# A nanobody against a Streptomyces helix-turn-helix protein

The target is a helix-turn-helix domain-containing protein from Streptomyces, possibly just one domain of it: MSTRTYRLEDPGLLRRLMQRTGDGRAVSIRGLAEATGVHHSTIGHLLTGQQETASEDLAQAIADRVGVDLAILWIQDGRTARSLRRLVMTA

The starting design is a 124-residue nanobody: QVQLQESGGGLVQAGESLRLSCAASGGTFSVNSMGWFRQAPGKEREFVASIILSSGSTYAMDFVKGRFTISRDNSKNTLYLQMNSLKPEDTAVYYCAASLDDEPTTEEWYYFYWGQGTQVTVSS

Folding the sequences together gives this model.
Amino acid sequence: MSTRTYRLEDPGLLRRLMQRTGDGRAVSIRGLAEATGVHHSTIGHLLTGQQETASEDLAQAIADRVGVDLAILWIQDGRTARSLRRLVMTA
Amino acid sequence: QVQLQESGGGLVQAGESLRLSCAASGGTFSVNSMGWFRQAPGKEREFVASIILSSGSTYAMDFVKGRFTISRDNSKNTLYLQMNSLKPEDTAVYYCAASLDDEPTTEEWYYFYWGQGTQVTVSS
């Protein structure tokens, strides 16, 4: 079991990527849930912001299915202040 | 990209009927279900009714049971909501919405495409 968690900083970006993935095809909420091995309500809660974090495995699977690098969608939770400062300044 | 445009809203008196329309355009090929939501002043937006495009199956909330009918024109990309026996509590902005999933759901997060809304006002 992964001990790392990742934070989904922009649920709207995930929604837009689901509408048009890296190969140009859409993926539904149930389609993403099936591809990532979670219940569709988990995907729904990530999209609403009710769930802010995911395991490393889930975060990577979501990124893979929508066709982006992990770091496009996710920030590792609990990173050092130096790492967080860099991400904030580049955003 | 899918675009939705509602029409047919207006002011009516209690007991009257109104038909809302929603025109869908812009590459609707991934859309598998459509529905209607409404939002009364000071309230959260709530699900009204939906239709699964492949089967034609429809679903509606109990508060509109027997009064509202959702349908579509198969030869046109148009969704309808026939609203009969209107009550003042039906006053709201009505939104057309579309989903990539073809399962019935009342949850807004299933619907990725939304119209601008059309106002329905029912006076007593």
């Amino acid at each position: 079991m992964s001990t790392r968690t990742y934070r989904l900083e922009d649920p709207g970006l995930l929604r837009r990527l689901m509408q048009r993935t890296g190969d140009g095809r859409a993926v539904s909420i149930r389609g993403l849930a099936e591809a990532t091995g979670v219940h569709h309500s988990t995907i729904g809660h990530l999209l609403t912001g009710q769930q802010e974090t995911a395991s490393e495995d889930l975060a990577q699977a979501i990124a893979d299915r929508v066709g982006v690098d992990l770091a496009i969608l996710w920030i590792q939770d609990g990173r050092t202040a130096r790492s967080l400062r860099r991400l904030v300044m580049t955003a | 990209q899918v675009q939705l445009q509602e029409s047919g809203g207006g002011l009516v008196q209690a007991g009257e009927s109104l038909r809302l329309s929603c025109a869908a355009s812009g590459g609707t090929f991934s859309v598998n279900s459509m529905g209607w939501f409404r939002q009364a002043p000071g309230k959260e937006r709530e699900f009204v009714a939906s239709i699964i495009l492949s089967s034609g199956s429809t679903y509606a909330m109990d508060f509109v049971k027997g009064r509202f009918t959702i349908s579509r024109d198969n030869s046109k990309n148009t969704l309808y909501l026939q609203m009969n026996s209107l009550k003042p509590e039906d006053t709201a902005v009505y939104y057309c919405a579309a989903s990539l999933d073809d399962e019935p759901t009342t949850e807004e997060w299933y619907y990725f495409y939304w119209g601008q809304g059309t106002q329905v006002t029912v006076s007593s």

Residues are numbered sequentially along each chain, not by an antibody scheme. All structures and changes in binding here are computed, not measured.

The nanobody engages mainly through its CDR3 loop. Its Leu100 rests on the target's loop residues Ala26 and Ser28, while Asp101, Glu103 and Tyr110 gather around the target's Arg30. Trp109 lies against the target's helical Ile29, Gly44 and Thr48, and Phe112 and Tyr113 meet the helix carrying Gln19. This is the first working design, the base on which edits are tried.

## The Gln19 helix and the edge near Arg30

The first variant is E103G/F112I/Y113L. The nanobody's Glu103 touches the target's Arg30, and Tyr113 touches Gln19. Phe112 sits in a patch formed by Arg15, Met18, Gln19, Ile29 and Leu47, and its backbone hydrogen-bonds to Gln19. Predicted binding is greatly reduced, with no reliable pose. Isoleucine and leucine are hydrophobic, but may not replace the broad faces of aromatic rings.

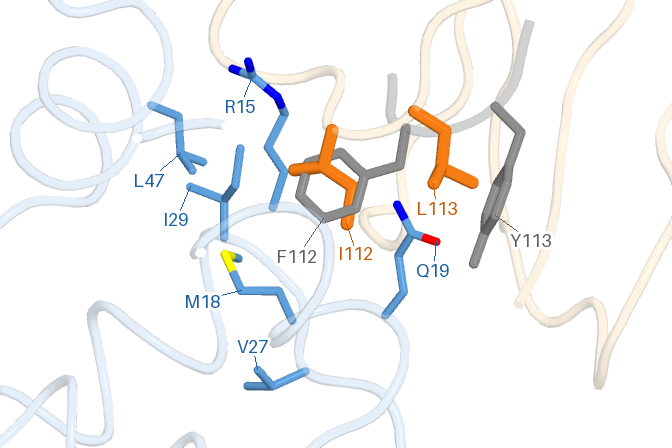
F112I and Y113L near the target's Arg15, Met18, Gln19 and Leu47, with old side chains in gray, new ones in orange and target residues in blue. In every panel, a dashed line is a polar contact in that particular model; the discussion ignores those that don't recur across predictions.

F29S/E103G pairs an edit in CDR1, where Phe29 has no lasting target contact, with removal of the glutamate beside Arg30. Predicted binding is essentially unchanged, and the variant is not kept. Neither new residue holds a contact. Glu103 appears dispensable, which points to the ring edits as the previous variant's problem.

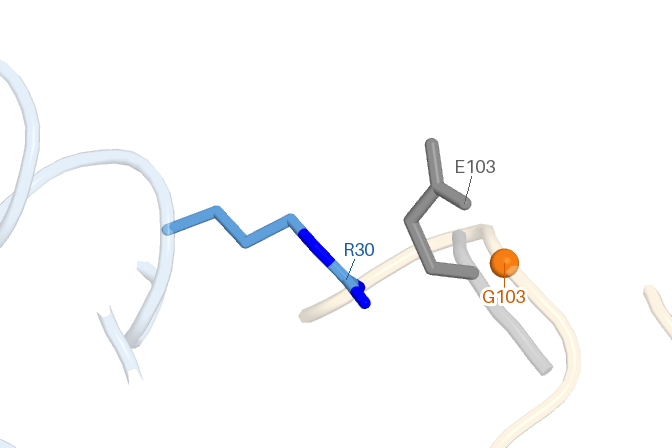
E103G beside the target's Arg30.

F112W/Y113F enlarges the ring in the Met18 patch and takes the hydroxyl off the ring beside Gln19. It scores far below the working design and has no dependable pose. Both positions stay aromatic, so aromaticity alone seems insufficient; tryptophan may be too bulky.

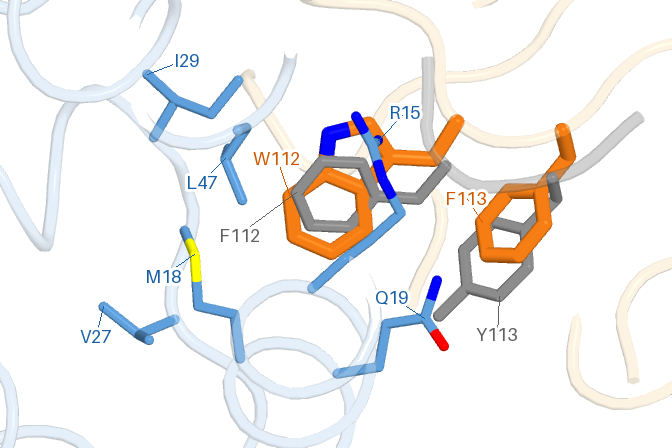
F112W and Y113F near the target's Arg15, Met18, Gln19 and Leu47.

## The rings around Ile29

The nanobody's Tyr110 lies against the target's Ile29, Arg30 and His40, hydrogen-bonding to the latter two. Y110F/F112H removes its hydroxyl and makes the ring in the Met18 patch more polar. The modelled interaction gets much weaker, and the placement is uncertain. Lost hydrogen bonding, poorer hydrophobic packing or both could be responsible.

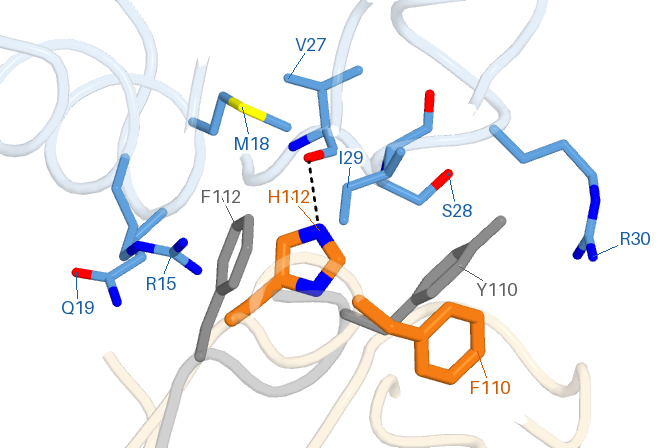
Y110F and F112H with the target's Met18, Gln19, Ile29 and Arg30.

E103D/Y110E shortens the acid touching Arg30 and replaces the neighboring tyrosine with another acid. This is a much poorer predicted binder, without a settled pose. Negative charge might seem to suit an arginine, but glutamate probably cannot cover Ile29 as a ring does.

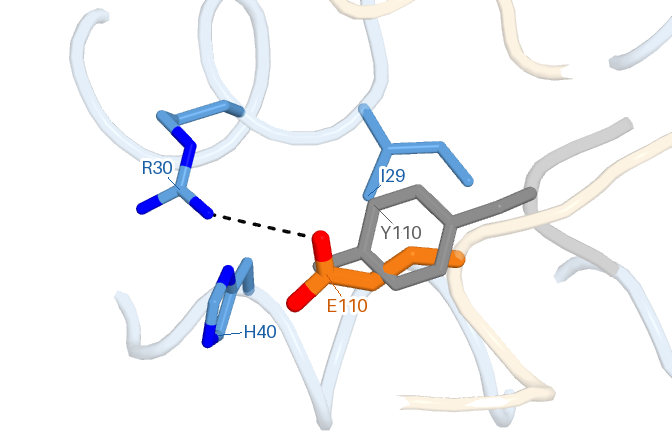
Y110E near the target's Ile29, Arg30 and His40.

E103S/Y110N/Y113T puts small polar residues at the same positions by Arg30 and in place of the tyrosine on Gln19. Predicted binding falls steeply, and no clear pose emerges. These side chains can hydrogen-bond, but likely lack the tyrosines' reach and surface.

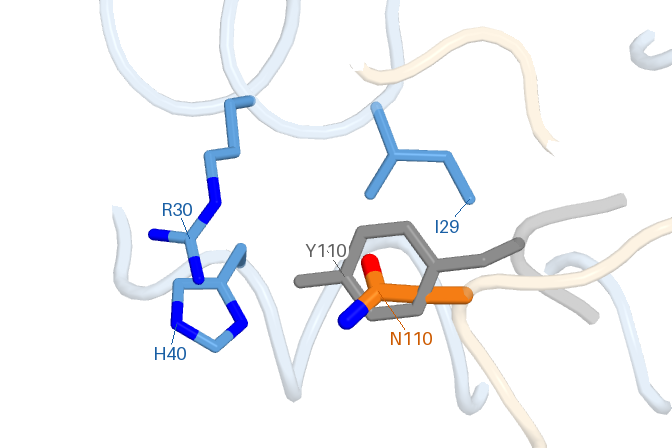
Y110N near the target's Ile29, Arg30 and His40.

The nanobody's Asp101 hydrogen-bonds to the target's Ser28 and to the backbone of Ile29 and Arg30. D101A/W109Y removes that carboxylate and shrinks the tryptophan lying on Ile29, Gly44 and Thr48. The pair is predicted to weaken binding sharply, leaving no trustworthy pose. An aspartate is well suited to exposed backbone NH groups at the start of a helix, a role alanine cannot fill, though the smaller ring may also contribute.

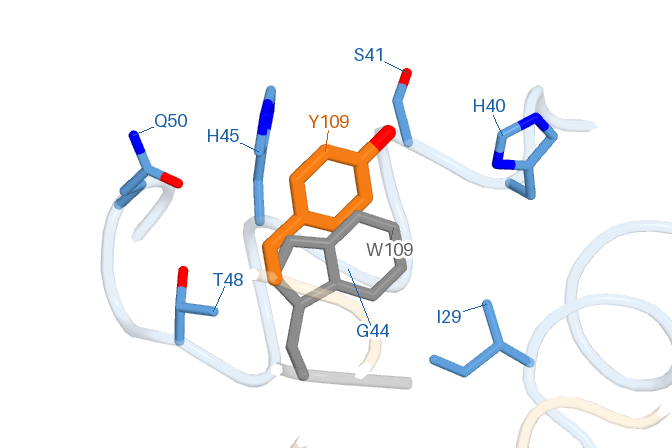
W109Y near the target's Ile29, Ser41, Gly44 and Thr48.

## The Met18 patch and the Ser28 loop

F112W/Y113R again puts tryptophan into the Met18 patch, now with arginine replacing the tyrosine on Gln19. It scores below the working design, though less drastically than F112W/Y113F. No firm pose explains the difference, but the shared tryptophan is a plausible liability.

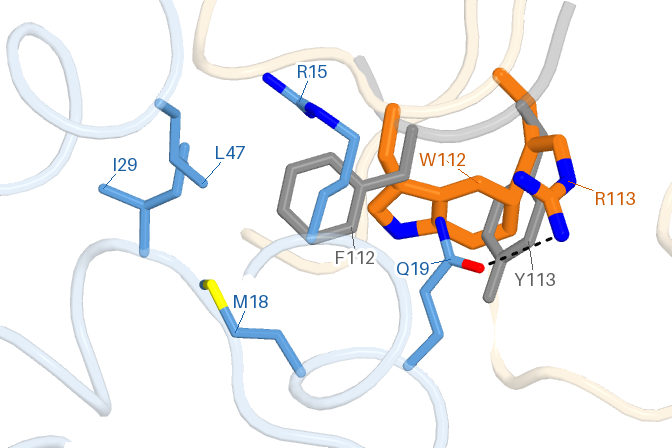
F112W and Y113R near the target's Arg15, Met18, Gln19 and Leu47.

W109F/F112D trims the ring over Gly44 and Thr48 and swaps the ring in the Met18 patch for an acid. Predicted binding is heavily reduced, and the nanobody cannot be placed with confidence. Even with the target's Arg15 nearby, burying a charge among hydrophobic residues is probably costly.

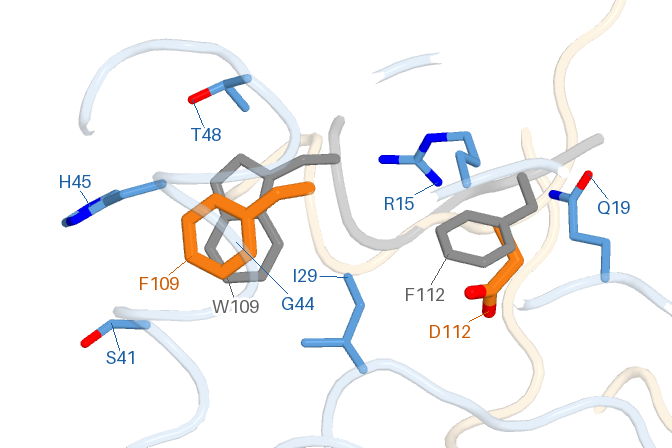
W109F and F112D with the target's Arg15, Gln19, Ile29, Gly44 and Thr48.

S30E/D101K/Y113R changes the nanobody's Ser30, which only grazes Ala26, along with the aspartate at Ser28 and the tyrosine on Gln19. The modelled interaction becomes far weaker, with no convincing pose. Lysine cannot accept the backbone hydrogen bonds and may be repelled by the target's Arg30.

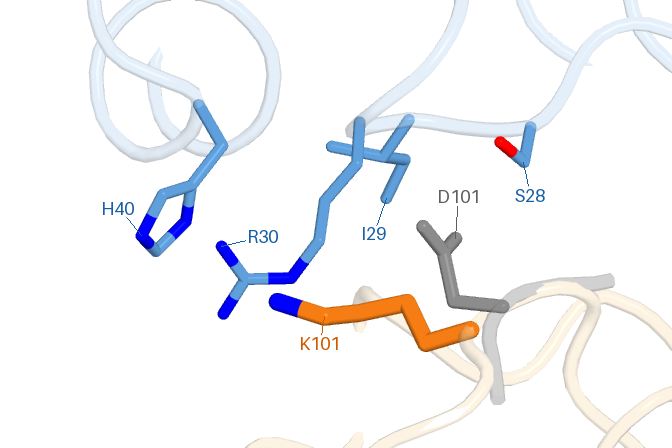
D101K, with the variant laid onto the earlier design's pose, near the target's Ser28, Ile29, Arg30 and His40.

Y110E/F112E replaces the tyrosine by Arg30 and the phenylalanine by Met18 with acids. It scores well below the working design, and its pose is unresolved. Both rings touched the target's Ile29, a side chain that offers a carboxylate no partner.

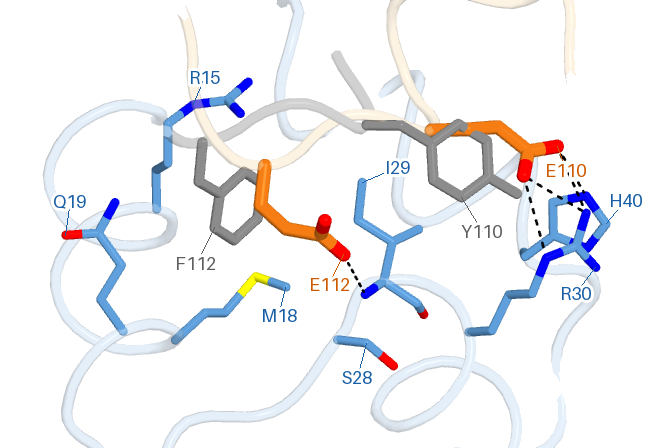
Y110E and F112E with the target's Arg15, Met18, Ile29, Arg30 and His40.

S30T/D101A/F112T alters the serine near Ala26, the aspartate at Ser28 and the ring in the Met18 patch. The result is a far poorer predicted binder with no reliable placement. It gives up both polar anchoring and hydrophobic bulk, and their effects cannot be separated.

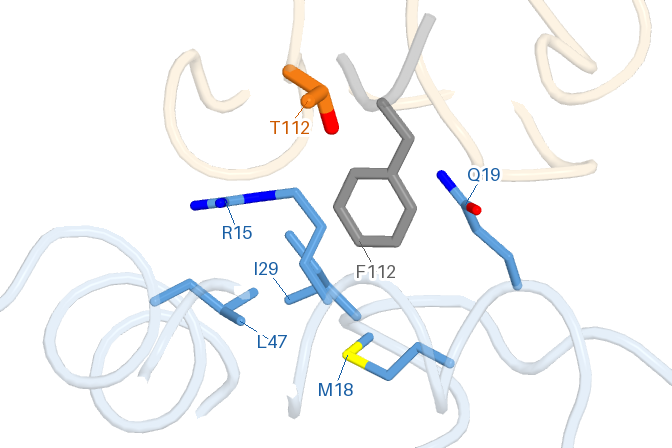
F112T near the target's Arg15, Met18, Gln19, Ile29 and Leu47.

## Between Gln19 and Arg30

L100F/Y113F replaces the leucine on Ala26 and Ser28 with a ring and removes the hydroxyl from the tyrosine on Gln19. Predicted binding is improved, and this becomes the working design. Phe100 reaches Gln19 as well as Ala26 and Ser28, while Phe113 stays on Gln19. Elsewhere, Asp101 loses its hydrogen bond to Ser28, and Phe112 loses touch with Leu47. Extra packing around Gln19 may outweigh those losses. Since Y113F is tolerated here, tryptophan looks the likelier problem in F112W/Y113F.

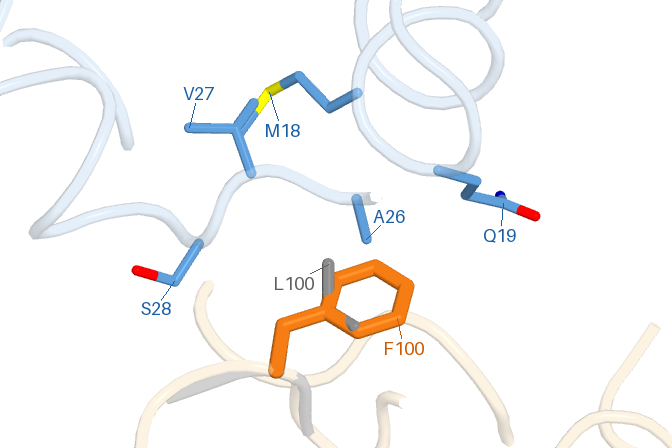
L100F near the target's Met18, Gln19, Ala26 and Ser28.

F100L/E103G/T105S returns the ring on Gln19, Ala26 and Ser28 to leucine. It also removes Glu103, which now forms a salt bridge with Arg30, and trims Thr105, which brushes that arginine. The modelled interaction gets stronger, and all three edits carry forward.

Leu100 touches Gln19 and Ser28, while Gly103 and Ser105 only skim Arg30. Asp101 now makes the salt bridge, and Phe112 regains Leu47. Removing one acid may free the arginine to pair with the other, although E103G brought no gain earlier alongside F29S.

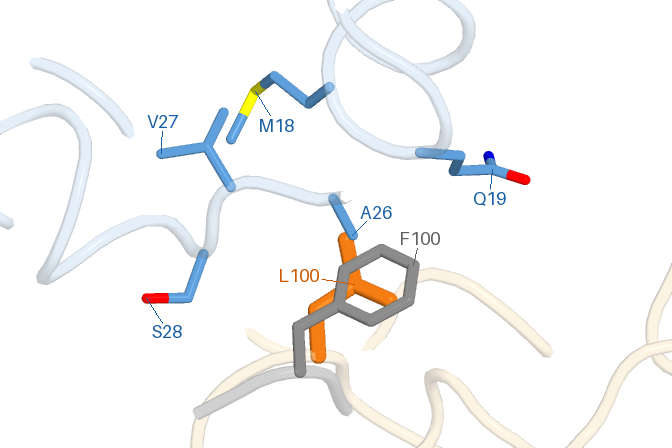
F100L near the target's Met18, Gln19, Ala26 and Ser28.

## CDR1 and the CDR3 contacts

F29S/S33G changes two CDR1 residues, neither in regular contact with the target. It scores above the working design and takes its place. The new residues also stay off the target, but Ser105 gains a hydrogen bond to Arg30. CDR1 may influence how CDR3 sits, though the contacts do not show how. F29S was part of a neutral pair earlier, which hints at Gly33 without isolating it.

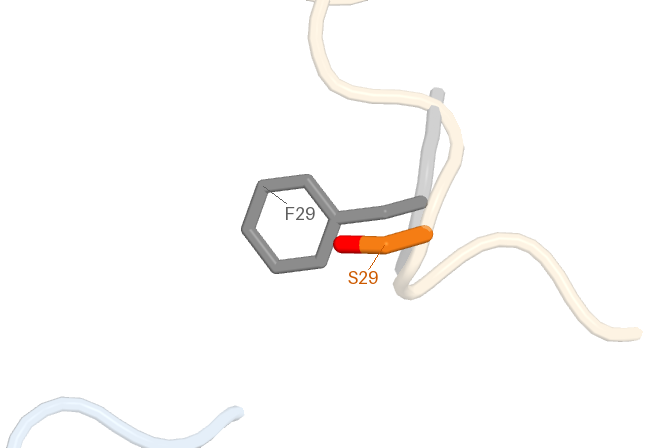
F29S, with no target residue close enough to be drawn.

S30G/F112S removes the serine side chain grazing Ala26 and puts serine in place of the ring in the Met18 patch. Predicted binding is greatly reduced, and the pose becomes uncertain. Given how little the nanobody's Ser30 touches, emptying the hydrophobic patch is the likelier cause.

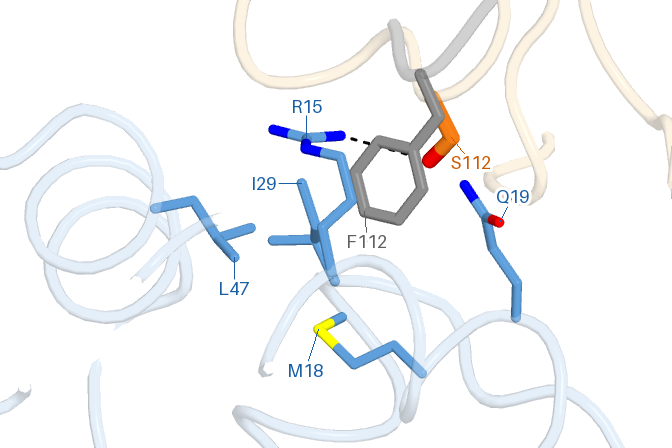
F112S near the target's Arg15, Met18, Gln19, Ile29 and Leu47.

P104K/W109M/Y110F edits the proline whose backbone hydrogen-bonds to Arg30, the tryptophan now spanning Ile29, His40, Ser41, Gly44 and Thr48, and the tyrosine bonded to Arg30 and His40. It is predicted to weaken binding greatly and is set aside.

Lys104 makes no lasting contact, and Met109 reaches only Gly44. Phe110 lies against Ile29 and His40 without the tyrosine's hydrogen bonds. Ser105 also loses its bond to Arg30, although Asp101 recovers one to Ser28. Thinner packing and a dismantled network around Arg30 probably both contribute.

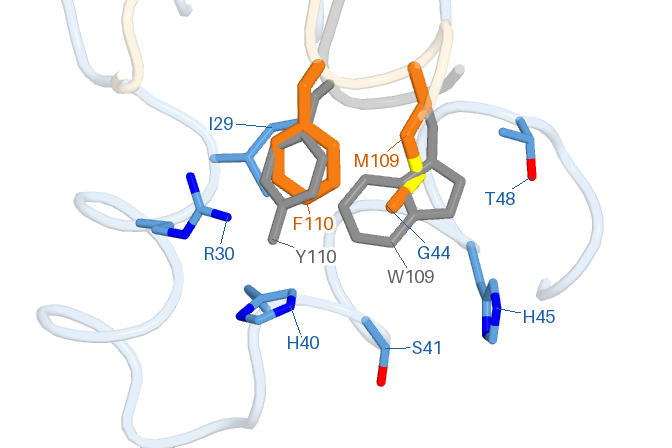
W109M and Y110F with the target's Ile29, Arg30, His40, Gly44 and Thr48.

## The whole interface

The best design carries F29S/S33G/E103G/T105S/Y113F: QVQLQESGGGLVQAGESLRLSCAASGGTSSVNGMGWFRQAPGKEREFVASIILSSGSTYAMDFVKGRFTISRDNSKNTLYLQMNSLKPEDTAVYYCAASLDDGPSTEEWYYFFWGQGTQVTVSS

It is a far better predicted binder than the start, and its modelled interface is moderately confident.

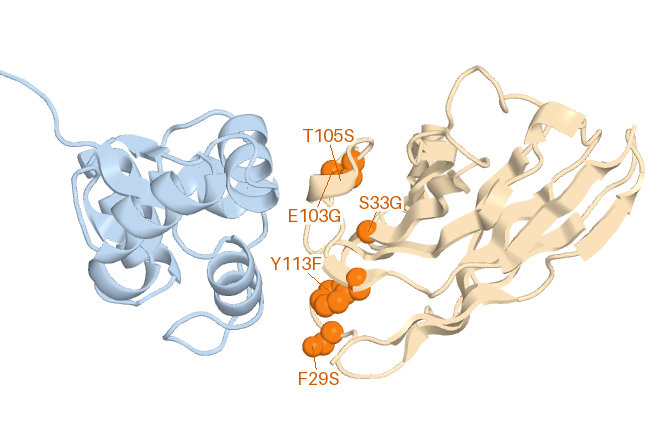
The final complex, with the target in pale blue, the nanobody in pale orange and side chains that differ from the start as orange spheres.

The predictions favor a CDR3 that surrounds the target's Ile29 with rings: Trp109 across the Gly44 helix, Tyr110 with its hydroxyl available to Arg30 and His40, and Phe112 in the Met18 patch. Leu100 and Phe113 add hydrophobic packing beside Gln19.

Around the target's Arg30, they favor Asp101 for backbone hydrogen bonds and a salt bridge, supported by the Pro104 backbone and the Ser105 hydroxyl. Position 103 needs no acid, and small residues suit CDR1 positions 29 and 33.

They argue against removing or reversing the charge at 101, shrinking the ring at 109, dropping the ring or hydroxyl at 110, and putting anything smaller, bulkier or more polar at 112. Every variant combined edits, so these preferences remain inferences about individual positions.